Designing an antibody against an HPF/RaiA family protein

How do you grip a surface crowded with charged and polar side chains? This site on an HPF/RaiA family ribosome-associated protein from Pseudomonadota mixes lysine, arginine and histidine with acidic residues, largely along a helix and a neighboring strand. An antibody must accommodate both kinds of charge while competing with water for every hydrogen bond.

Target: MLIEVRTAGTTSGEQSFAEVKAEVHAALDQYGDRLRRIDVHLSDAAGRKSGHDDKSCMIEARRDGCEPIVVTHLDSTMEKAIHGAIHDLKRSVQSALGKEAARDQRRDHH

Starting antibody Fv: VH: QVQLQESGPGLVKPSETLSLTCTVSGFSLSDYEDHWVRQAPGKGLEWLGVIDSDGYTDYNTPFTSRLTISVDTSKNQFSLKLSSVTAADTAVYYCARDTLNFDTHWGQGTLVTVSS VL: EIVLTQSPDFQSVTPKEKVTITCRASQSVNKLLHWYQQKPDQSPKLLIKHASILESGIPSRFSGSGSGTDFTLTINSLEAEDAATYYCQQSFQDPFTFGQGTKLEIK

Backbone model:
């Protein structure tokens, strides 16, 4: 599972990217055989209505033969935007892949 | 079987803090999320926020300045604190736990009235 | 935030008729859309999860369909006990949101 982190004109340090990659890896490690690529896009977004939630994290999870799973979370800090996006991504990935894994597996029954 | 029970004062004075606890019992398998939802009398359902098994929290936008959700894993409990309450915060408060596959369990709900 | 709009807000229905309730999302929620039934003084009861999966113990006259932005709950051959308020809810992204509700009454 390849994880890439990008920014859209925002300032970030290389250590920050390493932390984001580690957090995404830990959250999705159980699906590593089924997710080929995770792309994380960090940006400063205009606030929705009051300008307080101006940090954006969009995550795209790709797997073979399927449409990508895409989530976006806005928050007041980049750290919170990343955590929220990862949280949303886990729900979508678990829904899509957890059913496939449970159906596929384990069983000698049918 | 997972069961949830809300507890806390049913009456809170305006400007004070509403505080509720949800006690979870039964077996839980994997990653889960704990939610608070409320319903004002005669109105629809309103999601307040979440705390997950990793301690991540997220709050609905109107409540970000007043709401705190926390967990006490040693007691298998999670809690809600809503500060600076008004009559508009009068509602039935529900706790709920779900898995990421949406195996969801709700408490019975507890009415909290905000009144002088 | 993802707004869920239900239709109708209220419906008075004769027993044994077919009832259809719709839920439209302001953006795609894929299949992460769920349906609840709520009777007075009770907690919400999950009927359908992930758009179309019937929850255990729910009568087969309930069904759900849809993906993306347009979803439908169907009650085939309405029973008197189905008089309740019905809510759709999305779990695609925070904040979770509910539709405004559809109240069904028996004629």
């Amino acid at each position: 599972m390849l994880i890439e982190v990008r920014t859209a004109g925002t300032t970030s340090g290389e250590q920050s990217f390493a932390e984001v990659k580690a957090e995404v890896h830990a959250a999705l490690d159980q699906y590593g055989d089924r997710l080929r690529r995770i792309d994380v896009h960090l940006s400063d977004a205009a606030g929705r209505k009051s300008g307080h939630d101006d940090k954006s994290c969009m995550i795209e999870a790709r797997r073979d033969g399927c449409e990508p799973i895409v989530v976006t979370h806005l928050d007041s800090t980049m750290e919170k935007a990343i955590h929220g996006a990862i949280h949303d991504l886990k729900r979508s990935v678990q829904s899509a892949l957890g059913k496939e894994a449970a159906r596929d597996q384990r069983r000698d029954h049918h | 079987q997972v069961q949830l029970q809300e507890s806390g004062p049913g009456l809170v004075k305006p400007s004070e803090t509403l505080s509720l606890t949800c006690t979870v019992s039964g077996f839980s398998l994997s990653d889960y999320e704990d939610h608070w939802v409320r319903q004002a009398p005669g109105k629809g359902l309103e999601w307040l926020g979440v705390i997950d098994s990793d301690g991540y929290t997220d709050y609905n936008t109107p409540f970000t300045s007043r709401l705190t959700i926390s967990v006490d894993t040693s007691k298998n409990q999670f809690s809600l604190k809503l500060s600076s309450v008004t009559a508009a915060d009068t509602a039935v408060y529900y706790c709920a736990r779900d898995t990421l596959n949406f195996d969801t369990h709700w408490g019975q709900g507890t009415l909290v009235t905000v009144s002088s | 935030e993802i707004v869920l709009t239900q239709s109708p807000d209220f419906q008075s229905v004769t027993p044994k008729e077919k009832v259809t309730i719709t839920c439209r999302a302001s953006q795609s929620v894929n299949k992460l859309l769920h349906w609840y039934q709520q009777k007075p003084d009770q907690s919400p009861k999950l009927l359908i999860k992930h758009a179309s999966i019937l929850e255990s113990g729910i009568p087969s006259r309930f069904s759900g369909s849809g993906s993306g932005t347009d979803f439908t709950l169907t009650i085939n051959s309405l029973e008197a006990e189905d008089a309740a308020t019905y809510y759709c809810q999305q779990s695609f992204q925070d904040p979770f949101t509910f539709g405004q509700g559809t109240k069904l009454e028996i004629k």

Nothing here is measured: every structure and outcome is a prediction. Antibody residues are marked heavy or light and numbered sequentially along each chain; all other residues belong to the target. Each variant is compared with the parent, the best design so far.

1. What happens on changing light phenylalanine 96 to aspartate? Prediction: affinity is expected to fall. Light Phe96 rests against target Arg91, and the variant cannot be placed reliably on the target. An acid could pair with arginine, but the ring's broad surface apparently serves better here.

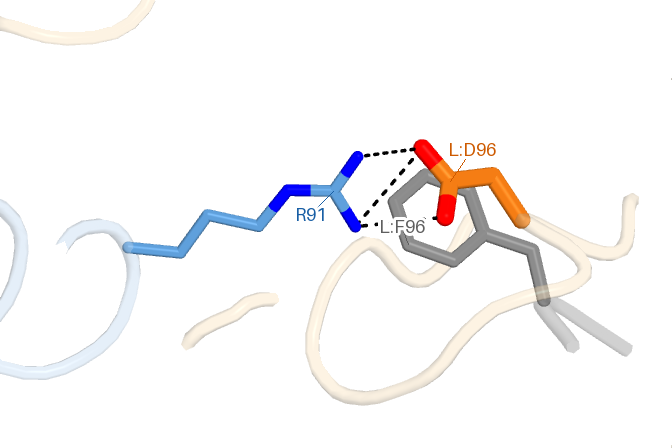
Light phenylalanine 96 (gray) to aspartate (orange), with target Arg91 (blue). These views use one predicted model apiece and draw its polar contacts as dashes; some don't hold up in repeat predictions, and the text doesn't count them.

2. What about light glutamine 93 to asparagine? Prediction: computed affinity is about the same, so the parent stays. The shorter amide keeps the hydrogen bond to the Thr72 backbone and adds one to Asp88. Arg91 gains a bond to the light Ser91 backbone but loses packing against heavy Glu33, perhaps an even trade.

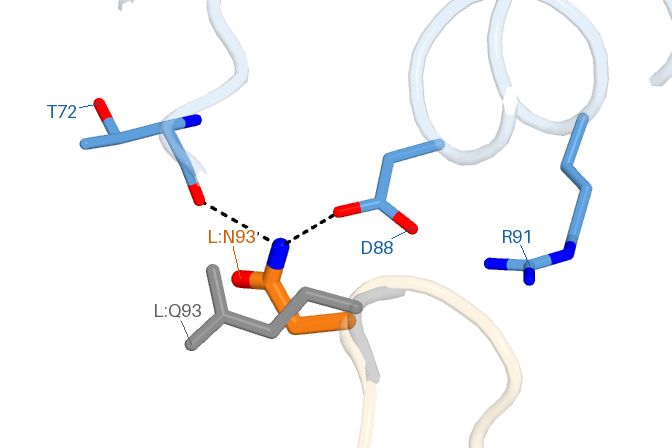
Light glutamine 93 to asparagine, with target Thr72, Asp88 and Arg91.

3. Does changing heavy aspartate 54 to glutamate matter? Prediction: modelled binding is essentially unchanged, and the parent stands. The longer acid loses the salt bridge to Lys90 and finds no lasting partner, suggesting that this bridge contributes little.

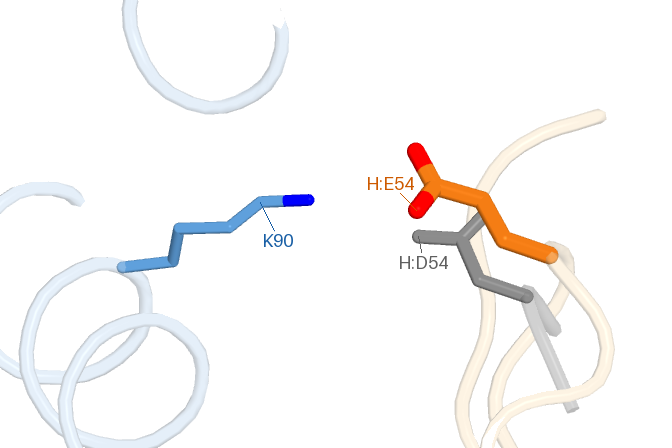
Heavy aspartate 54 to glutamate, with target Lys90.

4. How does heavy aspartate 52 to glycine fare? Prediction: the change is expected to enhance affinity, and this variant becomes the parent. Glycine gives up most of the aspartate's contact with His87, but heavy Asp54 now hydrogen-bonds to that histidine, and light Ile53 meets Lys99. Removing one of several nearby acids may let the loop settle more comfortably.

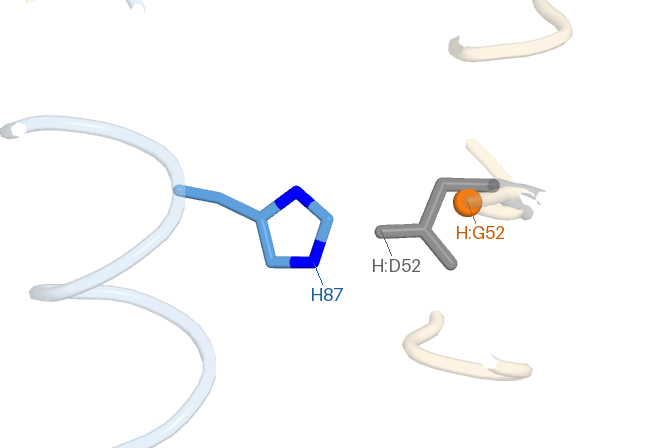
Heavy aspartate 52 to glycine, with target His87.

5. What if heavy asparagine 101 to tyrosine accompanies light leucine 32 to lysine? Prediction: computed affinity is far lower. In the parent, heavy Asn101 only grazes Gln94 and Gly98, while light Leu32 lies against Arg91, Ser92 and Ser95. The variant has no dependable binding orientation. A positive charge beside Arg91 is a plausible cause, though the bulky tyrosine could also contribute.

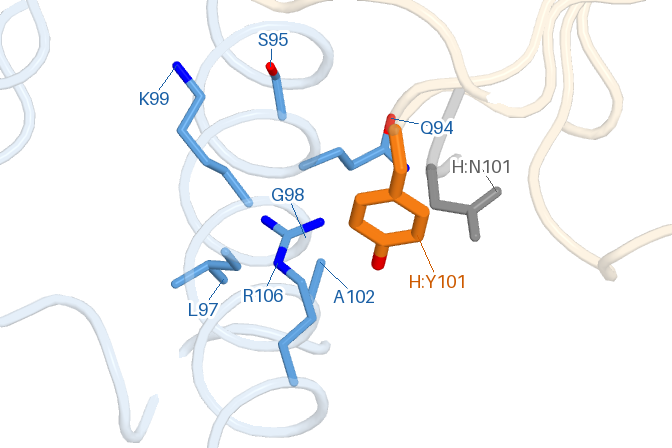
Heavy asparagine 101 to tyrosine, with target residues including Gln94 and Gly98.

6. What does light phenylalanine 92 to lysine do? Prediction: it is expected to reduce affinity. Both side chains merely brush Val70, Asp88 and Ser92, so local contacts explain little. Farther away, light Ile53 loses its contact with Lys99.

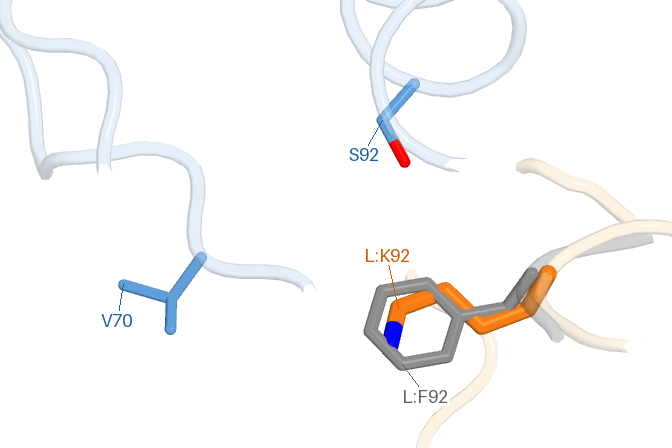
Light phenylalanine 92 to lysine, with target Val70 and Ser92.

7. And light lysine 31 to serine? Prediction: modelled affinity is higher, making this the new parent. The lysine hardly reaches Ser95, whereas serine sits against Lys99 and hydrogen-bonds to it. Light His50 also gains a bond to Ser95. Removing a positive charge probably makes it easier for Lys99 to approach.

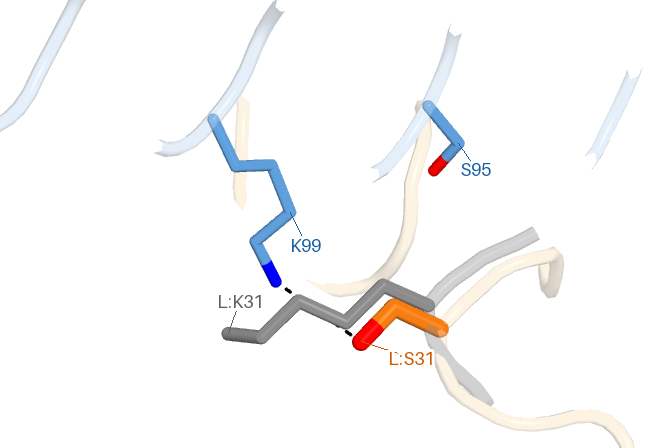
Light lysine 31 to serine, with target Ser95 and Lys99.

8. What follows from light serine 52 to tryptophan? Prediction: binding is expected to weaken. Serine scarcely meets Lys99, while tryptophan presses against both Lys99 and Arg103, and heavy Phe102 gains contact with Gln94, Ser95 and Gly98. These gains leave the result unexplained: more contact need not mean a better fit.

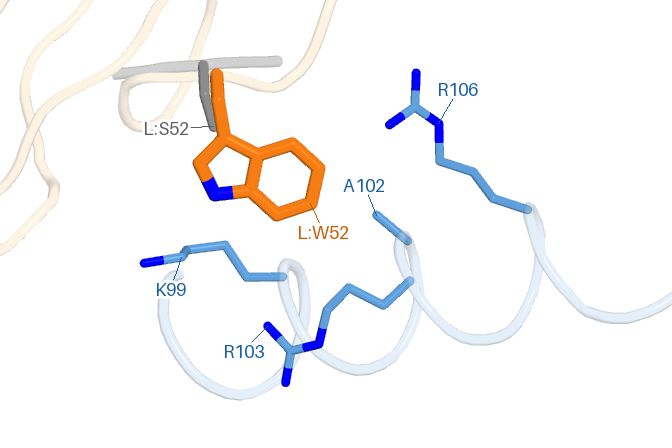
Light serine 52 to tryptophan, with target Lys99, Ala102, Arg103 and Arg106.

9. How do heavy aspartate 58 to glutamate and light isoleucine 53 to glutamate fare together? Prediction: computed affinity drops. The acid at heavy 58 remains near the like-charged Asp75. Light Glu53 trades packing against Lys99 for a salt bridge, while light Ser31 loses its hold on Lys99 and light His50 its bond to Ser95. The bridge may not repay those losses, but neither change is tested alone.

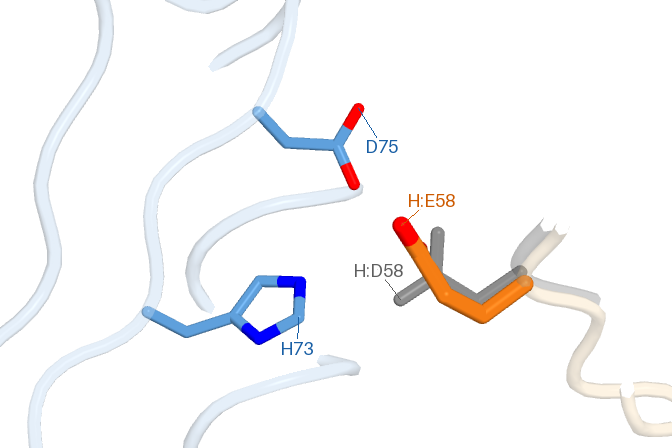
Heavy aspartate 58 to glutamate, with target His73 and Asp75.

10. What about heavy tyrosine 56 to threonine with heavy asparagine 101 to aspartate? Prediction: the pair is expected to reduce affinity sharply. In the parent, heavy Tyr56 covers His83, Gly84 and His87, and heavy Asn101 rests on Gln94. Neither replacement keeps a stable contact. The antibody shifts, breaking the salt bridge from heavy Asp31 to Lys90 and the hydrogen bond from heavy Asp54 to His87. One or both original residues probably help set its orientation.

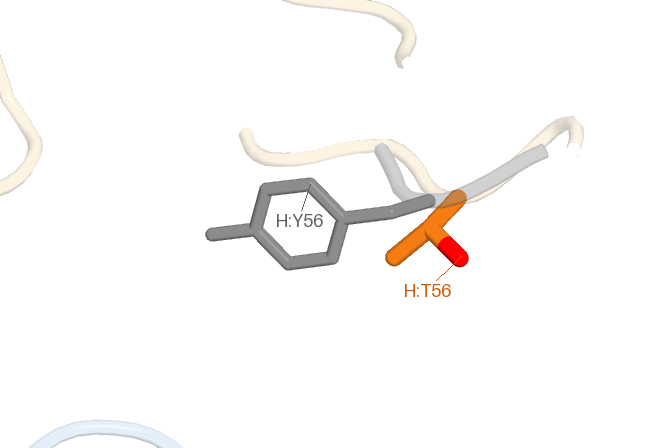
Heavy tyrosine 56 to threonine, with the parent overlaid on the variant's pose.

11. What comes of light histidine 50 to threonine plus light glutamine 93 to lysine? Prediction: modelled binding is much weaker. Light His50 hydrogen-bonds with Ser95 and Lys99, and light Gln93 with the Thr72 backbone, while their replacements only skim the target. Heavy Phe102 gains contacts along the helix, but heavy Leu100 loses Gln94. Losing polar anchors in two loops at once may explain the cost.

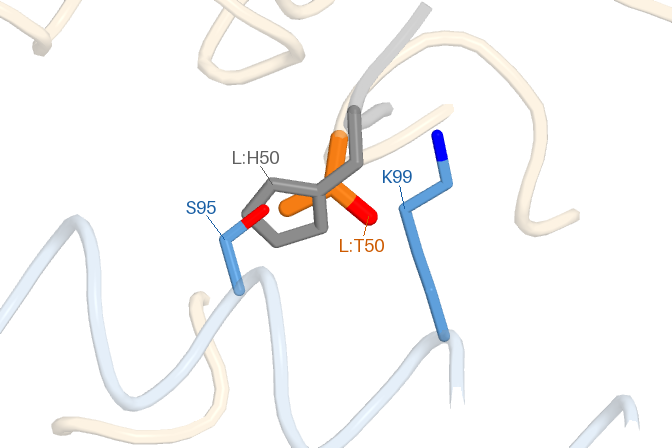
Light histidine 50 to threonine, with target Ser95 and Lys99.

12. What if light leucine 32 to asparagine joins light phenylalanine 92 to lysine? Prediction: expected affinity falls steeply. The parent's leucine contacts Arg91, Ser92 and Ser95, and its phenylalanine now lies against Val71. The variant's placement is uncertain. Replacing both nonpolar side chains probably removes useful packing, although their shares cannot be separated on this parent.

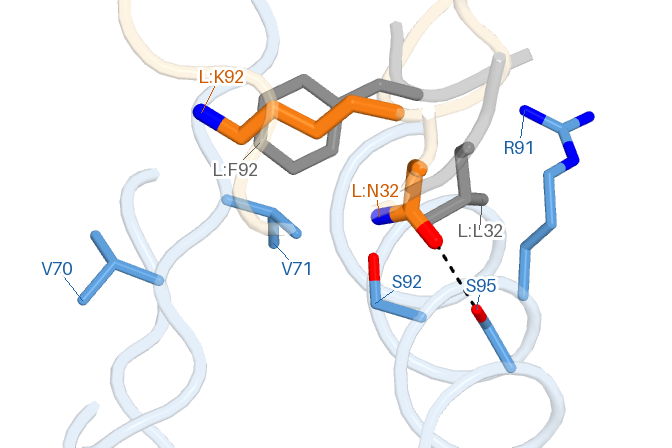
Light leucine 32 to asparagine and light phenylalanine 92 to lysine, with target Val70, Val71, Arg91, Ser92 and Ser95.

13. How does light serine 91 to arginine fare? Prediction: computed affinity is lower. Either residue makes only glancing contact with target Arg91. Light Asp94 loses its packing against His73, and heavy Asp58 no longer sits close to Asp75. Extra bulk and positive charge near the target's arginine may be responsible.

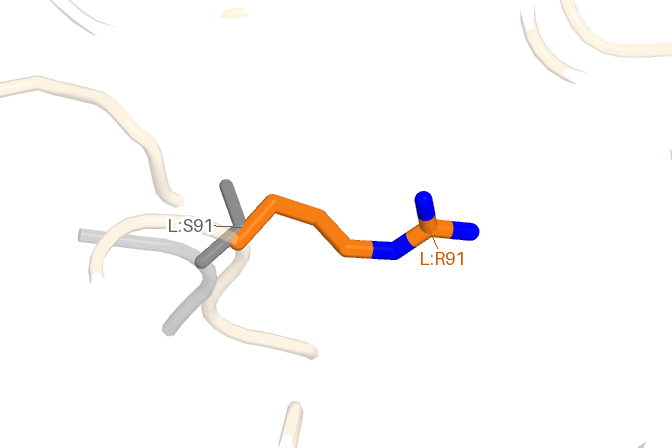
Close-up of light serine 91 to arginine.

14. What about light serine 31 to glutamate with light glutamine 93 to asparagine? Prediction: affinity is expected to stay about level, and the parent is retained. Light Glu31 replaces the hydrogen bond to Lys99 with a salt bridge, and light Asn93 again bonds to Thr72 and Asp88. Light Ser52 gains a bond to Lys99, while light His50 loses its bond to Ser95. The exchanges seem to balance.

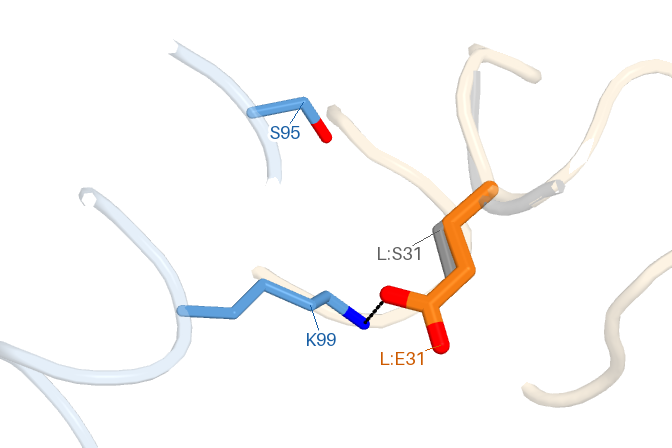
Light serine 31 to glutamate, with target Ser95 and Lys99.

15. What happens with heavy glycine 52 to tyrosine and light aspartate 94 to threonine? Prediction: together they are expected to strengthen binding, and both are kept. Where glycine has no lasting contact, tyrosine lies against His87 and hydrogen-bonds to Arg91. Light Thr94 gives up the aspartate's His73 contact and Arg91 salt bridge, but removes a negative charge beside Asp88 and forms a backbone hydrogen bond to it. Arg91 also gains contacts with heavy Leu100 and the light Ser91 backbone, while losses elsewhere include the bond from heavy Glu33 to His87. Better packing, reduced repulsion or both could explain the gain.

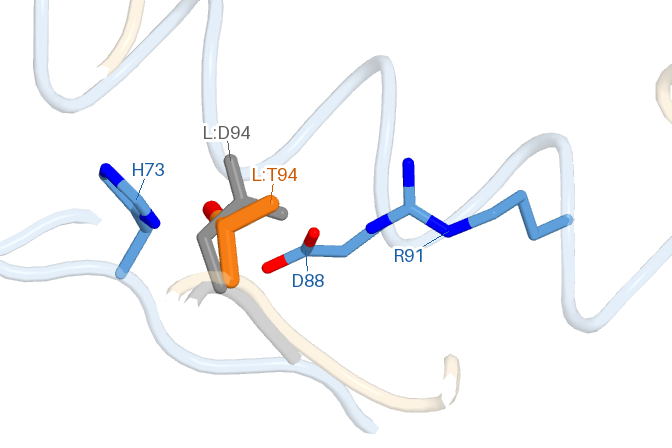
Light aspartate 94 to threonine, with target His73, Asp88 and Arg91.

This last variant is the best overall, with predicted affinity far above that of the starting antibody. Its net changes are heavy aspartate 52 to tyrosine (by way of glycine), light lysine 31 to serine and light aspartate 94 to threonine.

Final antibody Fv: VH: QVQLQESGPGLVKPSETLSLTCTVSGFSLSDYEDHWVRQAPGKGLEWLGVIYSDGYTDYNTPFTSRLTISVDTSKNQFSLKLSSVTAADTAVYYCARDTLNFDTHWGQGTLVTVSS VL: EIVLTQSPDFQSVTPKEKVTITCRASQSVNSLLHWYQQKPDQSPKLLIKHASILESGIPSRFSGSGSGTDFTLTINSLEAEDAATYYCQQSFQTPFTFGQGTKLEIK

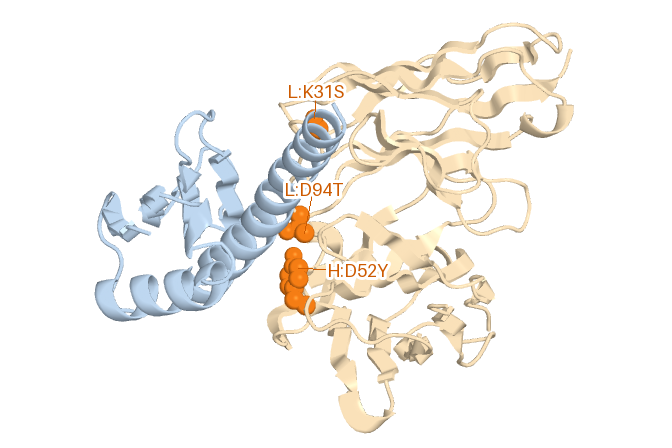
The final complex, with the target pale blue, the antibody pale orange and side chains that differ from the start as orange spheres.

What does this target want from a binder? The predictions favor surrounding Arg91 with nonpolar surfaces from light Leu32, light Phe96 and heavy Leu100, backed by a salt bridge from heavy Glu33. They favor designs with tyrosines at heavy 52 and heavy 56 against His87 and His83, and with light Phe92 against Val71, though much of this evidence comes from paired changes.

Around that core, the predictions favor well-placed polar partners: serine at light 31 for Lys99, with glutamate apparently tolerated, an amide at light 93 for the Thr72 backbone, and a neutral residue at light 94 beside Asp88. The favored design also keeps heavy Asp31 at Lys90, heavy Asn101 at Gln94 and light His50 at Ser95. The changes to avoid, by these predictions, are new positive charges in the light chain's contact loops, tryptophan at light 52, and trading established nonpolar packing for a possible salt bridge.